# A nanobody against a Bacillales nucleotidyltransferase domain-containing protein

Target, a nucleotidyltransferase domain-containing protein from Bacillales: MARTEAEIREMIKQYVNALEREISVKRVILYGSYAKGTATNDSDIDIAVESNDFSDHYLKEWQRLYRYVWKSGADPLLEPRPLLRDSEPFMTEEILKTGKVIYEADKETALPD

Starting nanobody (VHH): EVQLVESGGGLVQPGGSLRLSCAASGRTLSNVYDGWFRQAPGKGRELVASILLKFNLTYYPDSVEGRFTISRDNAKRMVYLQMNSLRAEDTAVYYCAALYRIGPGSKKLYWGQGTQVTVSS

Predicted structure:
């Protein structure tokens, strides 16, 4: 069975708490099969991380995000990427269009239903 | 089916070195990630080394940085952990783990059975 949204939100809360030691996280957007409702137990947990603290160096920012998957104890299926418009403009537009915001820093809680 | 088997554990004095090996066998799948974890009695499982193959990116926590090195031999389907300058707090059961792609957007994590490393004076 795929992870529930509650399980994912708890994982992301822990991940963001760890990541905030280095950068401010504006939003985390769930995309891919979990956002489409087609996820299975073996599906990637695809997230895009939005931050005003990212440089335009995609590889370095991706390495930073990945380091915190393991430091936070998150599920190894968690697949983070930085949301960088200049590096991947079409992917960024798709994520923003079809993704589901599951964390937002200007609110202390996950998105209300 | 993928199977992972660790070897190379044992008893070692503080300051010594050990090299752990992890042999993969069975079904050939696209390897995504290799990692080494450890678990001391009464503690949770802790990552001590990893490599993401896509970018050849390694990660080590501060507790082992500079002392432990993960490496691979693709031809032999082997993953290694070189552990130097061992300390009493490195005593644990060490597990290898490997993440493989099993289909579009799908991956599965496999674990070895573990090998004991004991560092004592």
């Amino acid at each position: 069975m795929a992870r529930t949204e509650a399980e994912i939100r708890e994982m992301i809360k822990q991940y963001v708490n760890a990541l905030e030691r280095e950068i401010s996280v504006k939003r985390v957007i769930l995309y891919g099969s979990y956002a489409k409702g087609t996820a299975t137990n073996d599906s990637d947990i695809d997230i895009a991380v939005e931050s005003n603290d990212f440089s335009d160096h995609y590889l370095k920012e991706w390495q930073r995000l990945y380091r915190y998957v393991w430091k936070s104890g998150a599920d190894p299926l968690l697949e983070p990427r930085p949301l960088l418009r200049d590096s991947e403009p079409f992917m960024t537009e798709e994520i923003l269009k079809t993704g589901k915001v599951i964390y937002e820093a200007d609110k202390e809680t996950a998105l209300p239903d | 089916e993928v199977q992972l088997v660790e070897s190379g554990g044992g008893l070692v004095q503080p300051g010594g070195s050990l090299r752990l090996s992890c042999a993969a066998s069975g079904r050939t799948l696209s390897n995504v990630y290799d990692g080494w974890f450890r678990q001391a009695p009464g503690k949770g499982r802790e990552l001590v080394a990893s490599i993401l193959l896509k970018f050849n990116l390694t990660y080590y926590p501060d507790s082992v940085e500079g002392r432990f090195t993960i490496s691979r031999d693709n031809a032999k389907r082997m993953v290694y952990l070189q552990m130097n300058s061992l300390r009493a707090e490195d005593t644990a059961v060490y597990y290898c783990a490997a993440l493989y792609r099993i289909g579009p957007g799908s991956k599965k994590l496999y674990w070895g059975q573990g090998t004991q490393v004991t560092v004592s004076s």

The site had two parts. One was a helical face bearing target L59, W62, Q63, Y66, R67, W70 and K71, approached mainly by the nanobody's CDR2. The other was an acidic region, approached by CDR3, comprising loop residues T40, D42, S43, D44, P76 and L77 and strand residue E79. Numbering runs sequentially along each chain and follows no antibody scheme.

All structures and binding effects described here were computed, and none was measured. Each design was made from the best so far, called the baseline, and compared with it.

## 1. Y59M + S106T

With Y59M + S106T, predicted affinity stayed about the same. In CDR2, Y59 had rested against target R67, W70 and K71, and methionine kept all but K71. In CDR3, threonine met target D42 as serine had, while binder K107 lost contact with target L77. A long, flexible side chain apparently could stand in for the ring, at least in this pairing. The starting design remained the baseline.

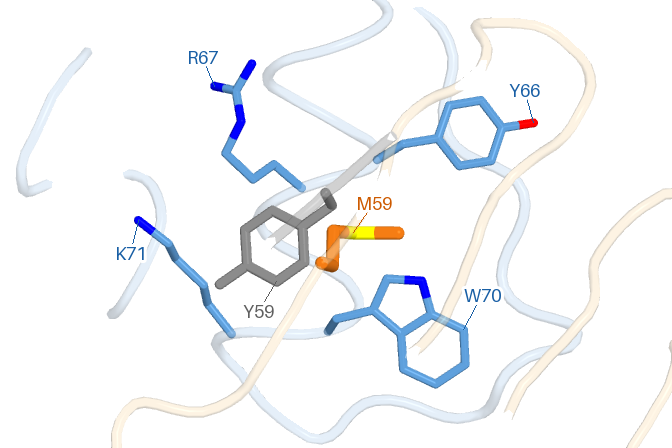
Y59M beside target Y66, R67, W70 and K71, with the old side chain gray, the new one orange and target residues blue. Dashes in these pictures mark polar contacts in a single prediction; the text goes by what most predictions agree on, which may be fewer bonds.

## 2. S50G

The S50G mutant showed enhanced predicted binding. This CDR2 serine had only grazed target W70, and glycine made no persistent contact, but binder L57 gained one with target R67. Removing a small polar group beside the indole may have let the neighbouring residues settle more closely. S50G entered the baseline.

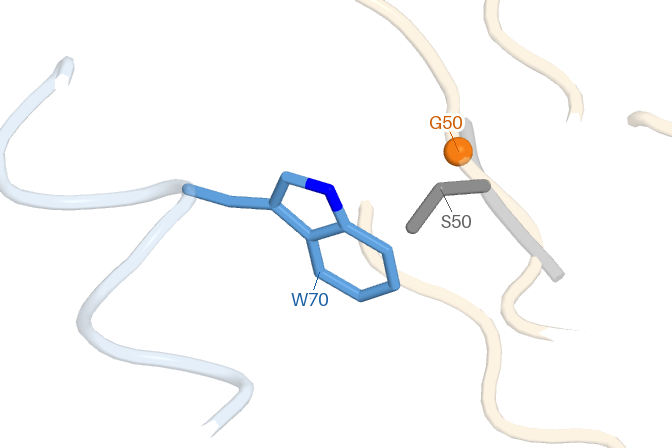
S50G near target W70.

## 3. Y59L + I102L

Y59L + I102L was a heavy loser for modelled binding. In the baseline, Y59 lay against target W70 and K71, and I102 of CDR3 against target D42. The variant could not be placed reliably on the target, so its contacts were unknown. Both substitutions kept hydrophobic character while changing shape, but neither could be blamed individually. Both were dropped.

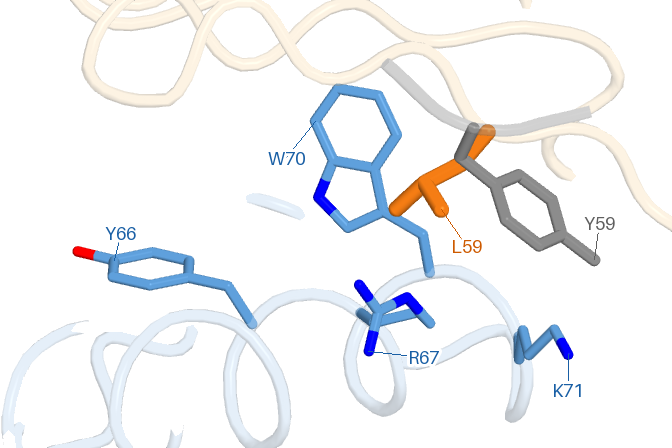
Y59L with target Y66, R67, W70 and K71.

## 4. T58D

With T58D, expected affinity fell. The CDR2 threonine had brushed target W70, whereas aspartate found no lasting partner, and the contact with target R67 passed from binder L57 to Y59. Aspartate is less suited to a β-strand than threonine and may have unsettled these flanking residues. T58 was retained.

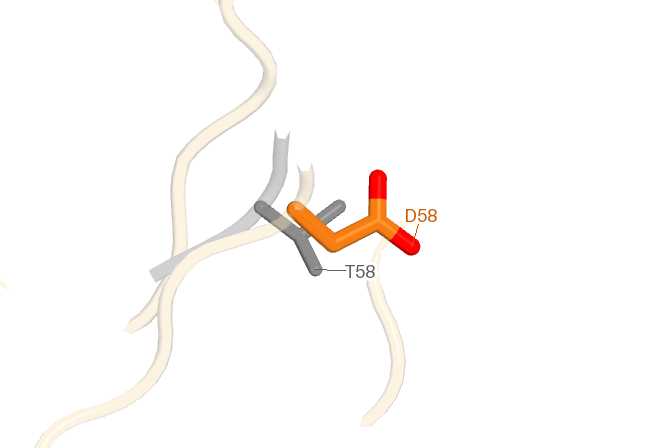
Close-up of T58D, with no target residue near enough to be drawn.

## 5. G50Y

The G50Y mutant showed greatly diminished predicted binding. Glycine had no regular partner on the target, and with tyrosine no dependable complex emerged. Given the earlier gain from removing serine, the likely reading was that a large ring crowded the space beside target W70. G50 stayed.

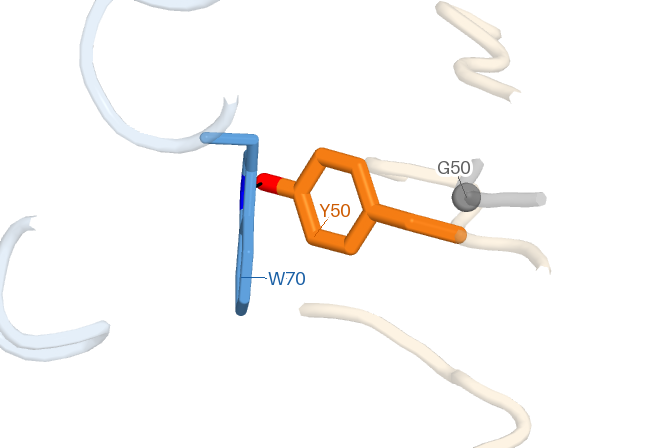
G50Y near target W70.

## 6. I102F

I102F counted as a loss for computed binding. Phenylalanine touched target D42 just as isoleucine had, but binder S106 lost its own contact with that aspartate. The ring offered the carboxylate no conventional hydrogen bond, and its bulk may have shifted CDR3. The baseline kept I102.

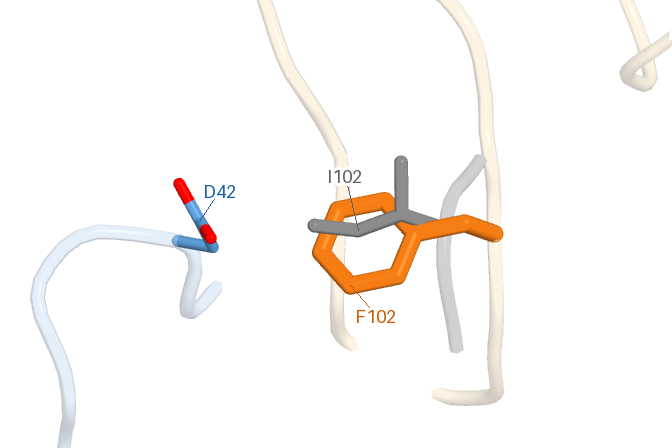
I102F beside target D42.

## 7. L57G + T58L

After L57G + T58L, predicted affinity decreased. L57 had spanned target Q63, R67 and W70, while glycine only skimmed Q63. Leucine at 58 lost threonine's faint contact with W70, and binder L52 also parted from that ring. New contacts, from binder Y59 to target R67 and binder K107 to target D44, evidently did not compensate. Loss of nonpolar cover over the helix was a plausible cause, although the substitutions were not separated. Neither was kept.

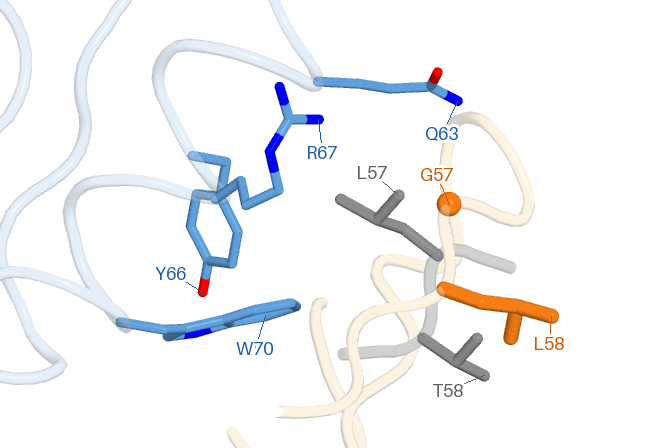
L57G + T58L with target Q63, Y66, R67 and W70.

## 8. L52F

The L52F mutant had weaker modelled binding. Both leucine and phenylalanine at this CDR2 position lay against target Y66 and W70, so the contacts did not explain the decline. The larger, more rigid side chain may simply have fitted less well against the target's rings. L52 was retained.

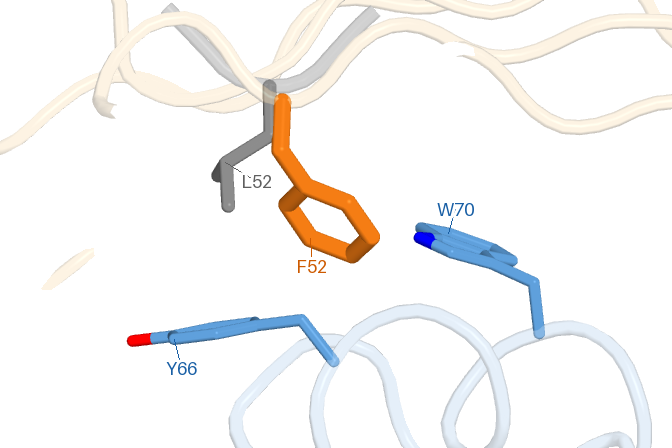
L52F against target Y66 and W70.

## 9. Y33H

Y33H was a clear loser, with far poorer predicted binding. The CDR1 tyrosine had leaned on target W70, and the histidine variant gave no trustworthy binding arrangement. An imidazole has nitrogens that need hydrogen-bond partners and might have been ill suited to this aromatic patch, but no contacts were available to check that idea. The substitution was discarded.

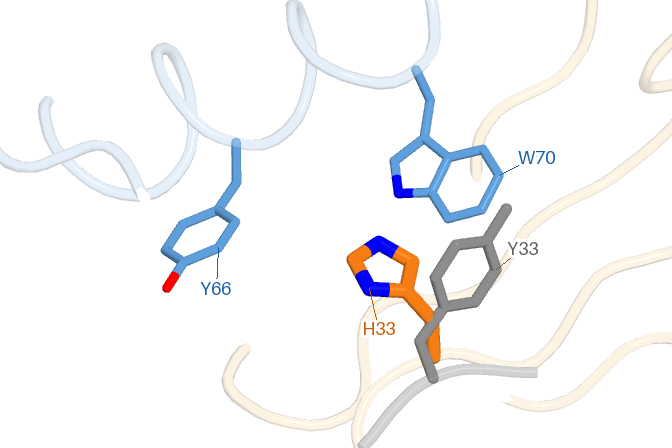
Y33H with target Y66 and W70.

## 10. Y59S

With Y59S, computed affinity declined. Tyrosine had reached both target W70 and K71, whereas serine reached only W70. A short polar side chain presumably covered less of the indole and could not extend to the aliphatic stem of the lysine. Y59 remained.

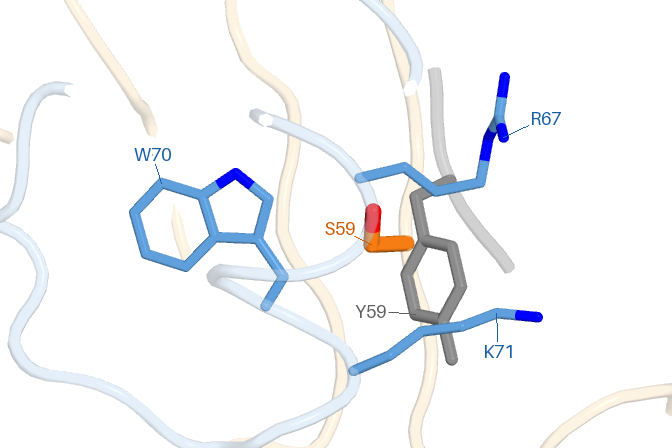
Y59S with target R67, W70 and K71.

## 11. S106Q + K108R

The S106Q + K108R mutant showed improved predicted binding. Glutamine kept serine's contact with target D42 and added hydrogen bonds to target T40 and S43. K108 had been at the edge of contact with D42, and arginine formed a salt bridge with it. A longer amide and a guanidinium both suited this polar, acidic loop, though their separate contributions were unknown. Both CDR3 substitutions joined the baseline.

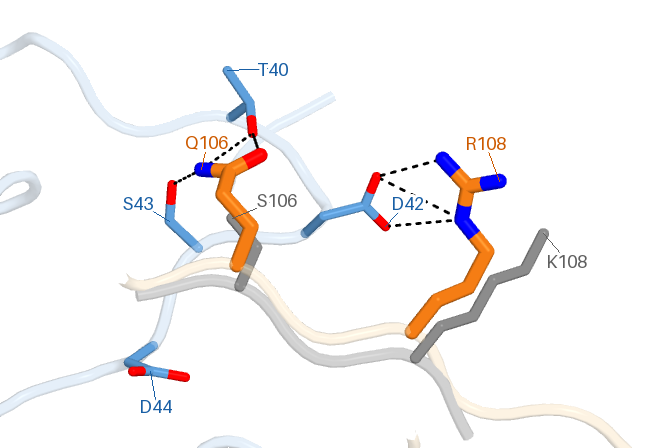
S106Q + K108R with target T40, D42, S43 and D44.

## 12. Y59A

Y59A was a loser for expected binding. Alanine held neither of tyrosine's contacts with target W70 and K71, and binder L52 and L57 lost W70 as well. This suggested that Y59 helped to hold the surrounding CDR2 residues against the tryptophan. The baseline was unchanged.

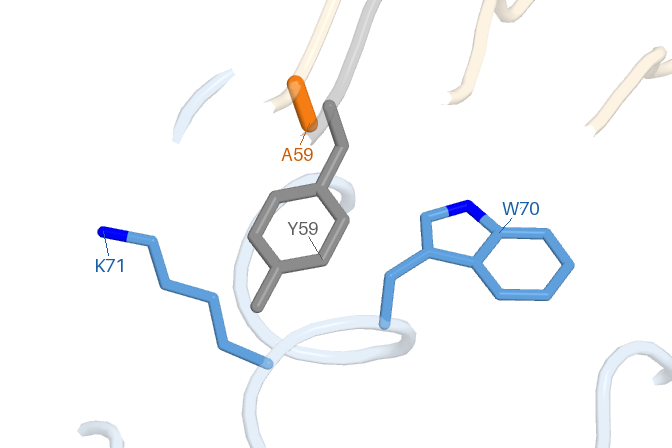
Y59A with target W70 and K71.

## 13. L109Q

With L109Q, predicted affinity rose. Leucine and glutamine each made only glancing contact with target P76, leaving the gain unexplained by the contacts. A polar side chain may have been better accommodated at this peripheral CDR3 position. L109Q was carried forward.

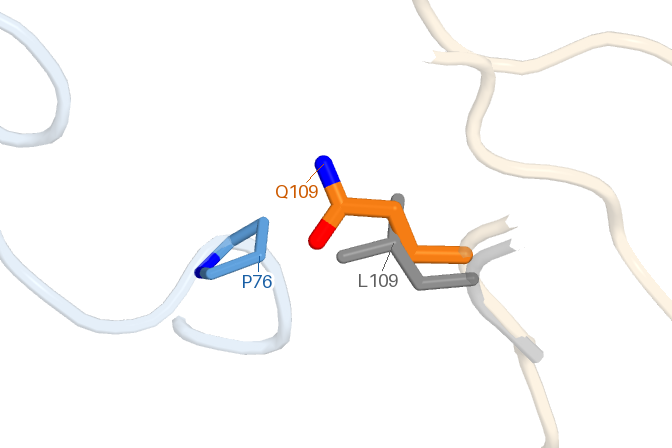
L109Q near target P76.

## 14. G105K

In the G105K mutant, modelled binding was essentially preserved. Lysine kept the CDR3 glycine's main-chain hydrogen bond to the backbone of target D44 and added salt bridges to target D44 and D46. The cost of desolvating and ordering a flexible lysine may have cancelled the attraction. The baseline kept G105.

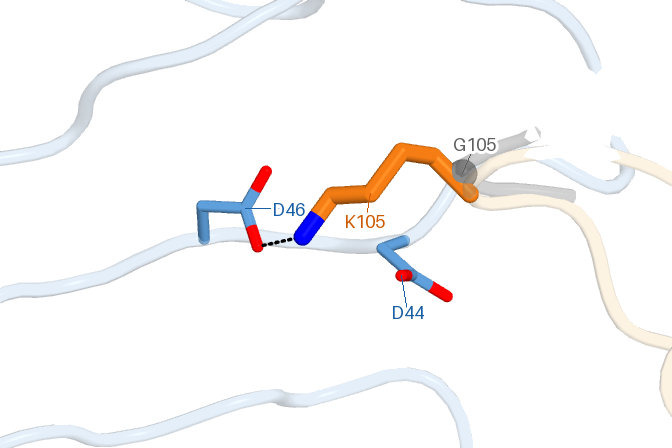
G105K with target D44 and D46.

## 15. G50D

G50D was a severe loser for predicted binding. Glycine lay just within reach of target W70 in the baseline, and the aspartate variant could not be docked with any certainty. A carboxylate confined beside the indole would probably be costly, and the result fitted the preference for minimal bulk seen with serine and tyrosine. G50 was retained.

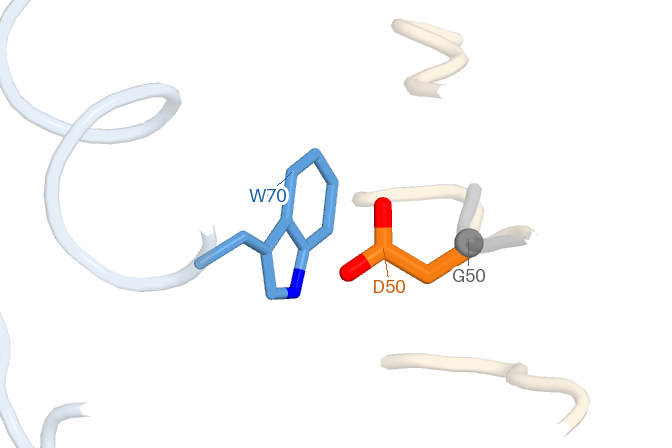
G50D laid onto the earlier design's pose, near target W70.

## 16. F55L

With F55L, expected affinity changed little. The CDR2 phenylalanine had contacted target W62, Q63 and Y66. Leucine kept W62 and Q63 and added a backbone hydrogen bond to Q63, while binder L57 took up Y66. Binder K54 exchanged its contact with W62 for a salt bridge to target E79, and binder K107 lost target L77. These gains and losses seemingly balanced, and F55 stayed.

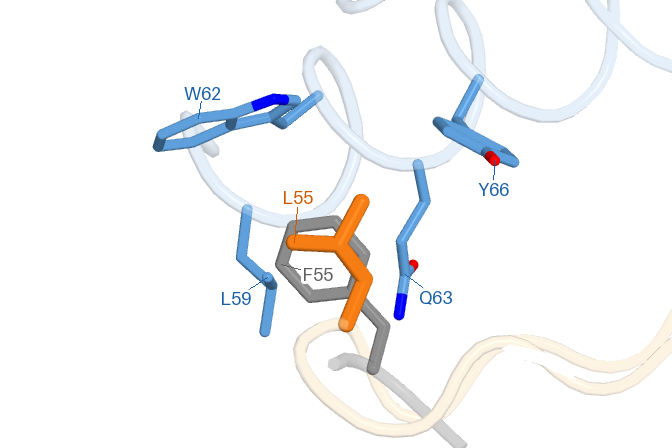
F55L with target L59, W62, Q63 and Y66.

## 17. Y33S

The Y33S mutant showed stronger predicted binding. Tyrosine had pressed against target W70, whereas serine scarcely reached it, so the gain came with less direct contact. A small residue may have left W70 more room to sit against CDR2. Size could not be the whole explanation, because histidine, also smaller than tyrosine, had fared far worse. Y33S entered the baseline.

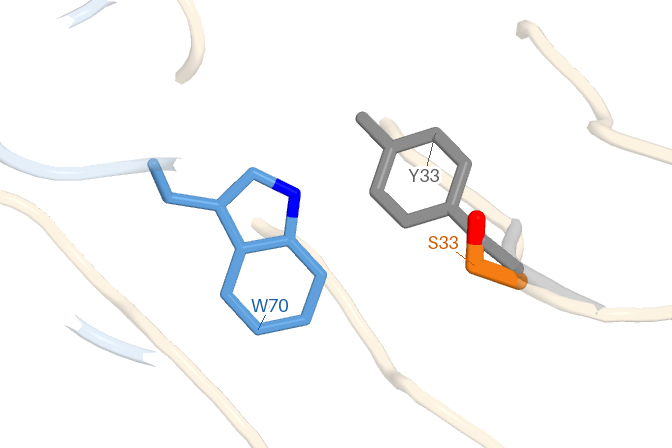
Y33S near target W70.

## What the target favored

The best design overall carried Y33S + S50G + S106Q + K108R + L109Q. Its predicted binding was far better than that of the starting nanobody, and its interface was modelled with confidence.

Final nanobody: EVQLVESGGGLVQPGGSLRLSCAASGRTLSNVSDGWFRQAPGKGRELVAGILLKFNLTYYPDSVEGRFTISRDNAKRMVYLQMNSLRAEDTAVYYCAALYRIGPGQKRQYWGQGTQVTVSS

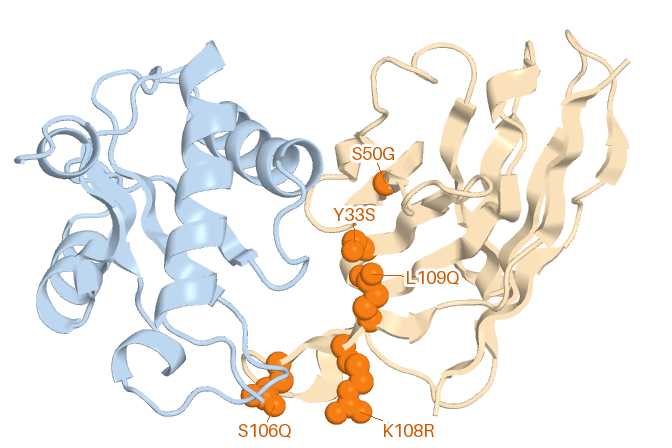
The whole final complex, with the target pale blue, the binder pale orange and side chains that differ from the start as orange spheres.

On the helical face, the predictions favored nonpolar cover around target W70, supplied by binder L52, L57, Y59 and framework L47, with F55 against target W62, Q63 and Y66. Position 59 preferred a long side chain: tyrosine served, methionine was tolerated in a paired substitution, and serine and alanine fell short. Position 52 preferred leucine to phenylalanine, while 55 accepted either. Close to W70, small residues did best, namely glycine at 50 and serine at 33.

In the acidic region, the predictions favored hydrogen-bond donors and well-placed positive charge. Binder G105 and K107 paired with the backbone of target D44 and D42, and K107 formed salt bridges with target D44 and E79. Binder Q106 bonded to target T40, and R108 to D42. Glutamine was preferred to leucine at 109, while an extra lysine at 105 brought no clear benefit.

The predictions argued most strongly against tyrosine or aspartate at 50, histidine at 33 and the combination Y59L + I102L. They also disfavored aspartate at 58, phenylalanine at 102 and the pair L57G + T58L.